# Fitting a minibinder to a bacterial four-helix bundle protein

The target was a bacterial four-helix bundle protein, or possibly one domain of it. Its site was a mostly helical surface, mixing aromatic, aliphatic and polar side chains and extending to the amino terminus.

Target sequence: MNYEELNVFKESHKFVLEIYKITETFPNEEKFRLVDQLIRASYSIPSNIAEGNSRNTTKDYINYLYNARGSANEIKYFLLLSKDLGYISMERYLELKTKIEDIIKMLNGLINSLKRKI

Starting binder, 85 residues: SILARFARDFARFYDRIVLPILERFERENREIAGTPESEENEALARRLKRAKRRIERANREGDRDELERAIDDFADAFGEILARN

This is the structural model for those sequences.
């Protein structure tokens, strides 16, 4: 794992902690709905990066990174929904949106770099 | 309850993703036993296992600052293991 790959892995894993933090205050009825969706999507990102990096082929790695990017885009939607439902402030929403957009940019850069190798 | 959720999720992540990679790394490392590289790899594996325990302890204690430091250490060690595969 080079520095670019390590950086996106570390940032995505730290982002998981932010999701656990903000969902602590969500209503209990959301525990098995919105909270569950946010947590699952957030953990999917570092899991797919690590598993994809351990695969034998670049094509397999790219497919795992597509899954990570898909999960990051789901998080964008669920964060917007959380803000619209009043569970997080506009300020907190914008902060988290910026962080997940940065992760998506790093994923896109990595995907594009790997595509040039195949 | 959210702390309990994190403990279960981290354990699942470790068991499904990290542990198989670590076990392969350690198995392959035994093939070069007695070299300086082998000693570096052993120290790296120990660092990862220690960071795992730090994460578990920090989460149980609700120590967010230590949890973040332990996750950084964990990610660094695991990333280095992945780089050496």
């Amino acid at each position: 794992m080079n520095y670019e790959e390590l950086n996106v892995f570390k940032e995505s894993h730290k982002f998981v902690l932010e999701i656990y933090k903000i969902t602590e205050t969500f209503p209990n009825e959301e525990k098995f709905r919105l909270v569950d969706q946010l947590i699952r999507a957030s953990y999917s990102i570092p899991s797919n990066i690590a598993e994809g990096n351990s695969r034998n082929t670049t094509k397999d790695y790219i497919n795992y990174l597509y899954n990570a990017r898909g999960s990051a885009n789901e998080i964008k939607y669920f964060l917007l929904l959380s803000k619209d439902l009043g569970y997080i402030s506009m300020e907190r929403y914008l902060e988290l949106k910026t962080k997940i957009e940065d992760i998506i940019k790093m994923l896109n850069g990595l995907i594009n770099s790997l595509k040039r190798k195949i | 309850s959210i702390l309990a959720r994190f403990a279960r999720d981290f354990a699942r992540f470790y068991d499904r993703i990290v542990l198989p990679i670590l076990e392969r790394f350690e198995r392959e490392n035994r093939e070069i036993a007695g070299t300086p590289e082998s000693e570096e790899n052993e120290a790296l594996a120990r660092r990862l296992k220690r960071a795992k325990r730090r994460i578990e302890r920090a989460n149980r204690e609700g120590d967010r600052d230590e949890l973040e430091r332990a996750i950084d250490d964990f990610a660094d060690a695991f990333g280095e293991i992945l780089a050496r595969n």

All structures and outcomes here were computed, and none was confirmed by experiment. Each trial altered the best design so far, called the template, and was compared with it. Target residues are labelled as such; all others belong to the binder, which met the site with helices 1 and 3.

## The contact faces of helices 1 and 3

Trial 1 made R5L. R5 had rested against target Y20 and I39 and formed a salt bridge with target D36, near the like charge of target R40. With R5L in the binder, predicted affinity fell. Leucine only grazed target Y20 and K31, suggesting that arginine's reach and charge pairing outweighed any repulsion.

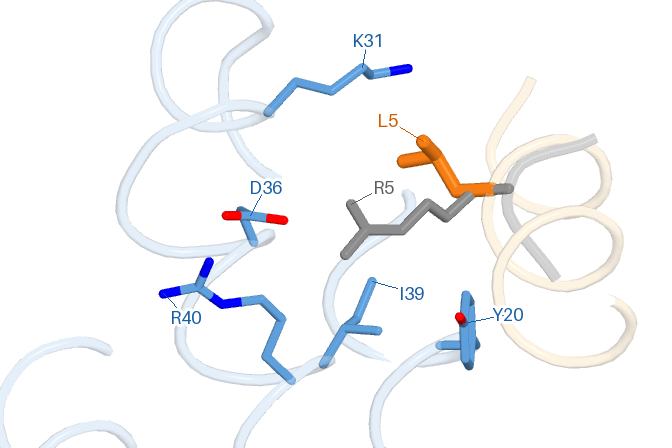
R5L beside target Y20, D36, I39 and R40, with the old side chain gray, the new one orange and target residues blue. In every panel, a dashed line is a polar contact in that particular model; the discussion ignores those that don't recur across predictions.

Trial 2 combined F6N, F13V, A75Y and G79F. F6 had touched target L17 and Y20; F13, target F9, Y43 and S47; and A75, target F9 and K10. G79 had skimmed target M1 and L6. Following these changes, the complex was predicted to be far less stable. No reliable binding arrangement emerged, so contacts could not explain the loss.

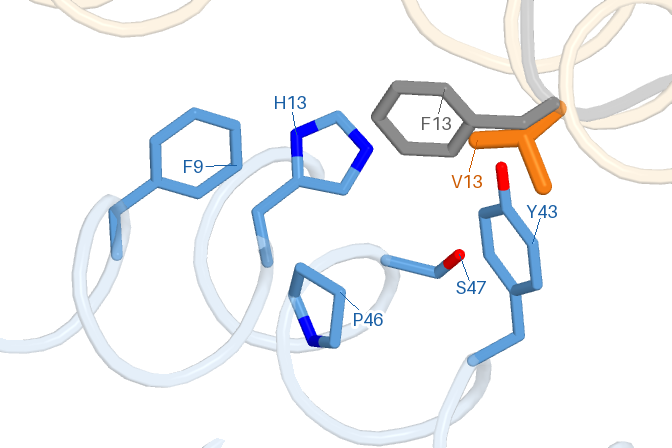
F13V, laid onto the template's pose, near target F9, Y43 and S47.

Trial 3 made D9K, I21V, E68D and L82I. D9 had hydrogen-bonded to target Y20 and touched target Y43. I21 had met target S54, L82 had met target M1, and E68 had lain near the like charge of target E18. In sum, the prediction was a large setback. The binder's placement was uncertain, and no single change could be blamed.

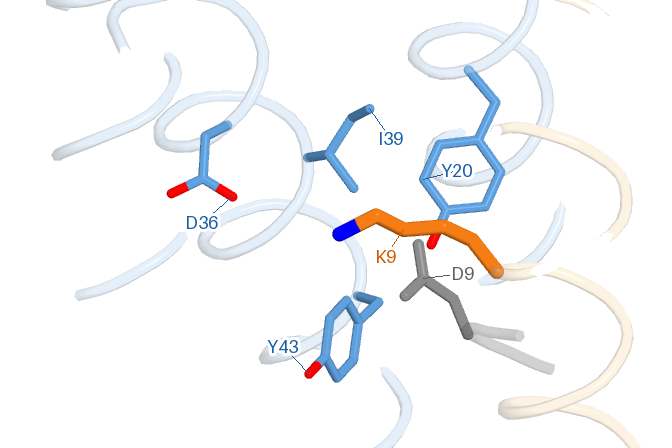
D9K near target Y20, D36, I39 and Y43.

Trial 4 combined I17T, V18A, S38G and E61R. Of the old residues, only I17 had steadily touched the target, at its E51. The changes left a stronger predicted binder, and all four entered the template. T17 hydrogen-bonded to target E51 and touched target A50, while E68 gained a salt bridge with target K21. A hydroxyl plausibly suited the carboxylate better than a hydrocarbon did, though I17T was never tested alone.

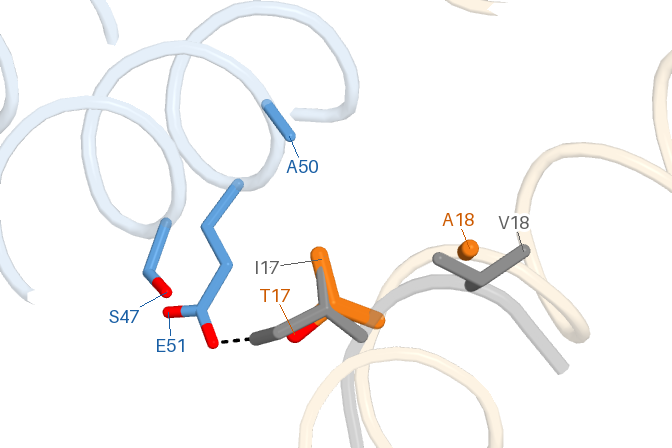
I17T and V18A with target S47, A50 and E51.

## Helix 2 and the edge of the interface

Trial 5 made N59L in helix 2, where asparagine had no lasting target contact. Judged against the template, the variant's predicted hold was firmer, and N59L was carried forward. Leucine made no lasting contact either, so the interface did not explain the gain.

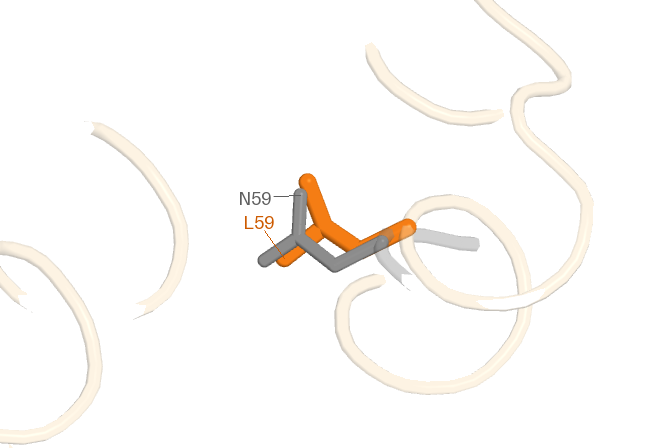
N59L, with no target residue close enough to draw.

Trial 6 made R84A, replacing a helix 3 arginine that had just brushed target M1. Predicted binding after R84A was reduced, and R84 stayed. Alanine had no steady target contact, but losing so faint a touch offered little explanation.

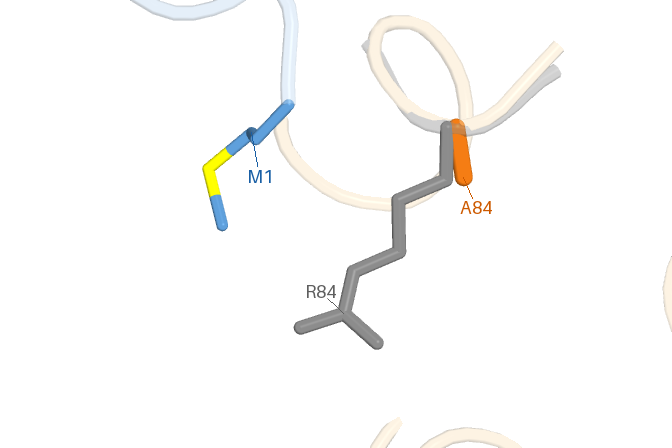
R84A beside target M1.

## Around the target's aromatic residues

Trial 7 combined D72A, F74Y, F78I and R84N. D72 had touched target K14, and F78 target F9 and A50; F74 and R84 had grazed target H13 and M1, respectively. When these changes went in, predicted affinity fell sharply. Y74 settled against target H13, but I78 kept only target F9, and A72 and N84 made no steady contact. L82 also lost a backbone hydrogen bond to target N53. Several of these losses may have contributed.

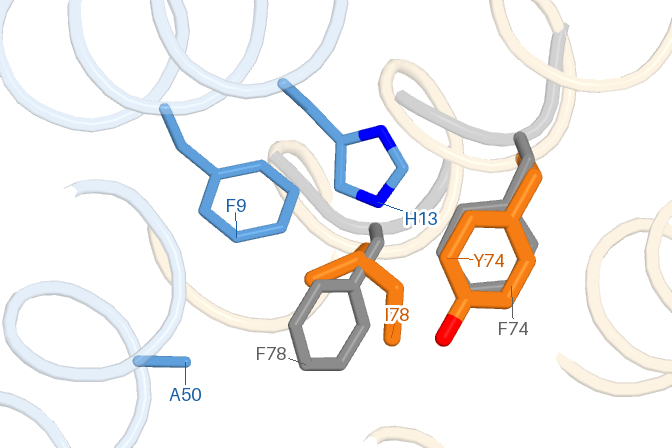
F78I and F74Y with target F9, H13 and A50.

Trial 8 made R5L, D9M, T17D and E68Y. R5 and E68 had formed salt bridges with target D36 and K21, while D9 and T17 had hydrogen-bonded to target Y20 and E51. The modelled complex was much less stable afterwards, with no dependable geometry. Removing polar partners and placing an acid near target E51 were plausible causes, left unresolved.

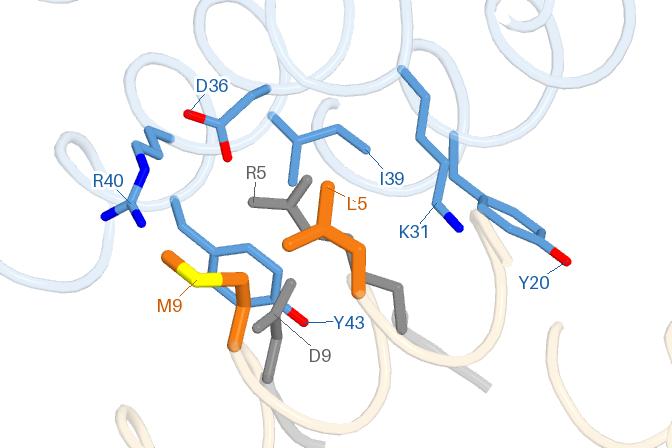
R5L and D9M near target Y20, D36, I39 and Y43.

Trial 9 tested F13L alone, where the ring had lain against target F9, Y43 and S47. The computed result was a major setback. Of those partners, leucine retained only target S47. Being hydrophobic was apparently insufficient: reaching both aromatic neighbours seemed to require phenylalanine's broad ring.

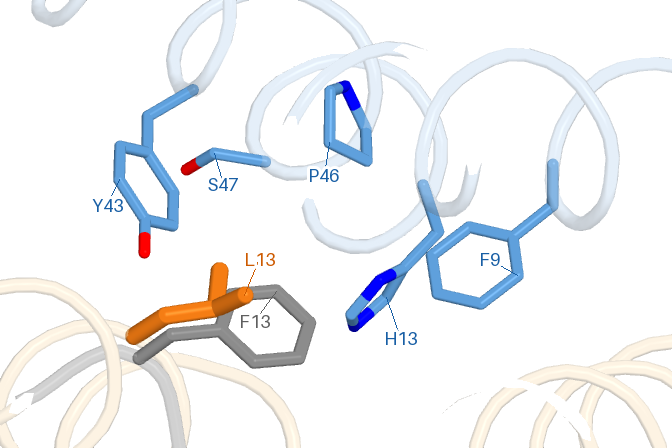
F13L among target F9, Y43 and S47.

Trial 10 made I21N, where isoleucine had contacted target A50 and S54. This left a binder predicted to be about equally good, and the template kept I21. Asparagine only skimmed target A50, N53 and S54, while F13 picked up target H13 and T17 target A50. Either the lost packing mattered little or those gains offset it.

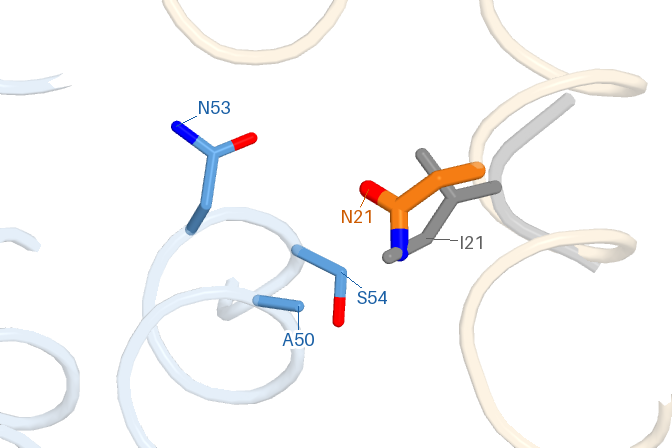
I21N beside target A50, N53 and S54.

Trial 11 made F78L, replacing the ring that had spanned target F9 and A50. Compared with the template, the variant's expected hold was far looser. Leucine, like isoleucine earlier, reached only target F9, and the backbone hydrogen bond from L82 to target N53 again vanished. Contacts from A75 to target K10 and E80 to target M1 went too, suggesting that the ring helped seat this stretch of helix 3.

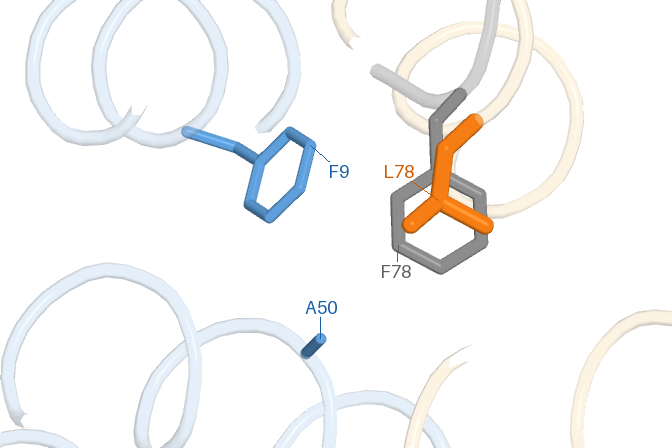
F78L with target F9 and A50.

## Beside and within the contact face

Trial 12 made R16L, at a helix 1 position without persistent target contact. Binding after this change was greatly reduced in the prediction. Leucine made no persistent contact either, leaving the result unexplained by the interface.

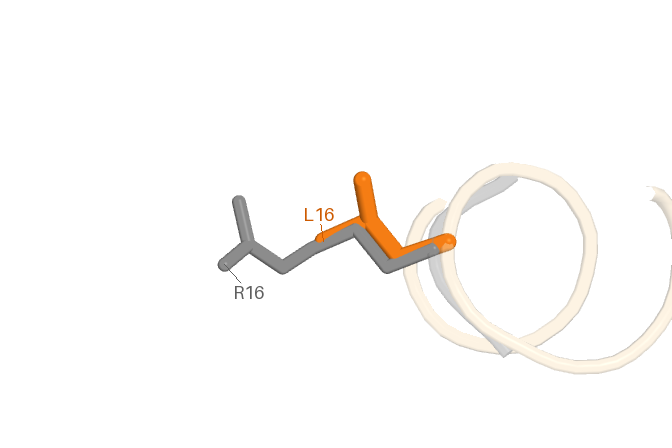
R16L, with no target residue near enough to show.

Trial 13 made I71N in helix 3, where isoleucine had leaned on target L17. With asparagine there, predicted affinity rose, and I71N joined the template. N71 kept that contact and added a hydrogen bond to target H13, while F6 regained contact with target L17. The small amide probably helped by giving the histidine a polar partner without sacrificing packing.

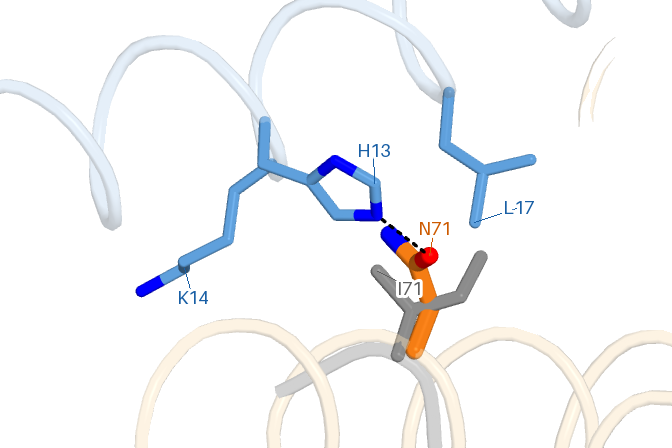
I71N beside target H13, K14 and L17.

Trial 14 combined N71Q, D72S, A75V and F78I. N71 had engaged target H13 and L17; D72, target K14; A75, target K10 and H13; and F78, target F9 and A50. The resulting complex was computed to be far less stable. Q71 kept its neighbours but lost the hydrogen bond, S72 lost steady contact, and I78 again missed target A50. These losses apparently outweighed new contacts, including V75 with target F9, though their separate effects were unknown.

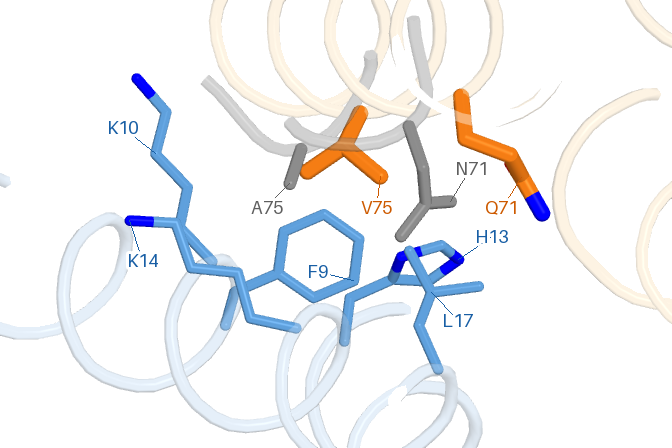
A75V and N71Q with target F9, K10, H13 and L17.

## The two ends of the site

Trial 15 made F6L, where the ring had covered target L17 and Y20. Overall, the prediction was a roughly neutral change, and F6 stayed. Leucine kept only target Y20, and E68 lost its salt bridge with target K21. Neither this ring nor that bridge therefore appeared essential.

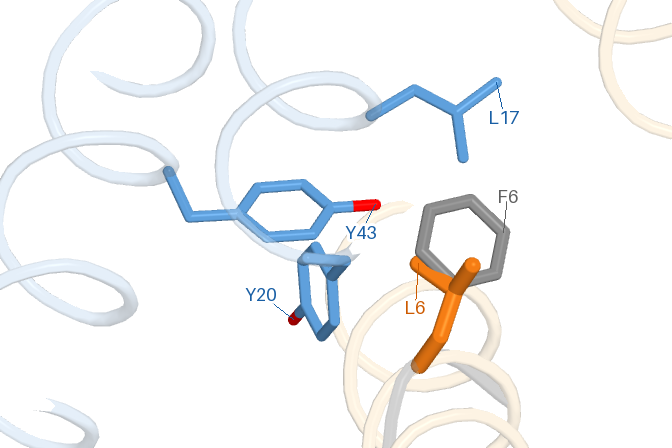
F6L near target L17, Y20 and Y43.

Trial 16 made R5N, T17L, R64N and L82Y. R5 and R64 had paired with target D36 and E24, T17 had hydrogen-bonded to target E51, and L82 had nestled against target F9, A50 and N53. The changes left a much weaker predicted binder. Both salt bridges disappeared, as did the hydrogen bonds from positions 17 and 82. L17 touched target S47 and E51, and Y82 touched target E5, F9, I49 and N53, but this packing seemingly could not replace the polar links.

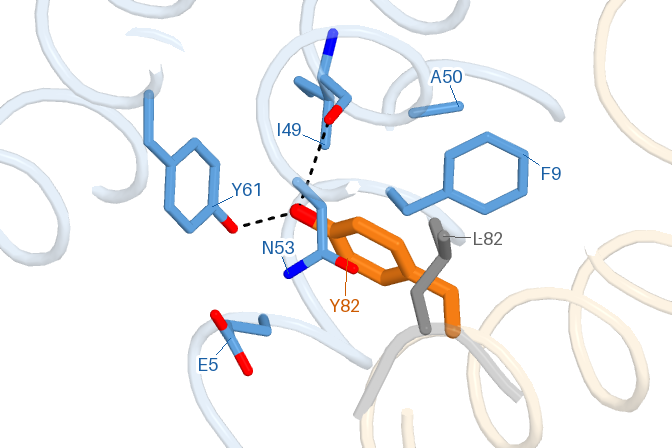
L82Y among target E5, F9, I49 and N53.

Trial 17 combined R5L, D9P, N71A and N85Q. R5 had paired with target D36, while D9, N71 and N85 had hydrogen-bonded to target Y20, H13 and N53, respectively. Against the template, the modelled hold was much looser. L5 shifted to target K31 and F32, P9 met target I39 and Y43, and Q85 had no steady contact. A71 still touched target L17 and bonded to target H13 through the backbone. Proline may have distorted helix 1, but its effect was not isolated.

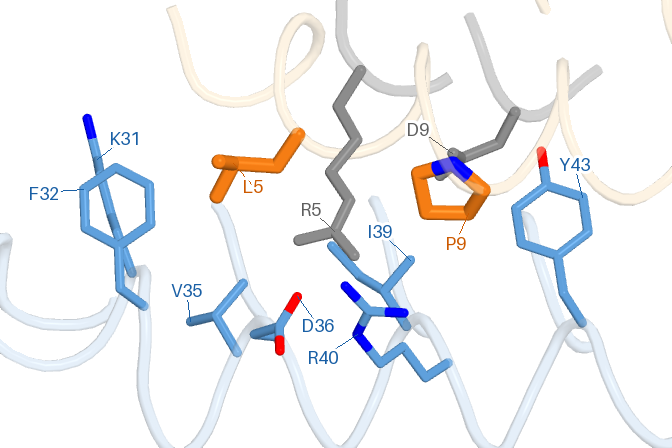
R5L and D9P near target K31, F32, D36, I39 and Y43.

## The whole interface

The best design came from trial 13 and carried I17T, V18A, S38G, N59L, E61R and I71N. It was predicted to bind far better than the start, with a confidently modelled interface.

Final sequence: SILARFARDFARFYDRTALPILERFERENREIAGTPEGEENEALARRLKRAKRRIERALRRGDRDELERANDDFADAFGEILARN

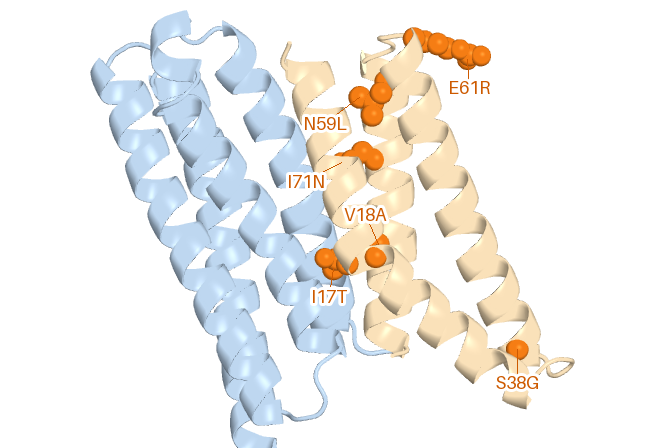
The final complex, with the target pale blue, the binder pale orange and side chains that differ from the start as orange spheres.

The predictions favored phenylalanine at binder positions 13 and 78, both meeting target F9, with F13 extending to target Y43 and F78 to target A50. Around these rings they favored matched polar partners: R5 for target D36 and N71 for target H13. T17 facing target E51 and D9 facing target Y20 fitted that pattern, though their evidence came only from combined changes. R16, L59 and R84 were also preferred, for reasons the contacts did not reveal.

Position 6 tolerated leucine and position 21 asparagine, without predicted gain. The changes to avoid, according to the predictions, were trading either key ring for a smaller aliphatic side chain, removing the long, charged side chain at position 5, and stripping away several polar links at once.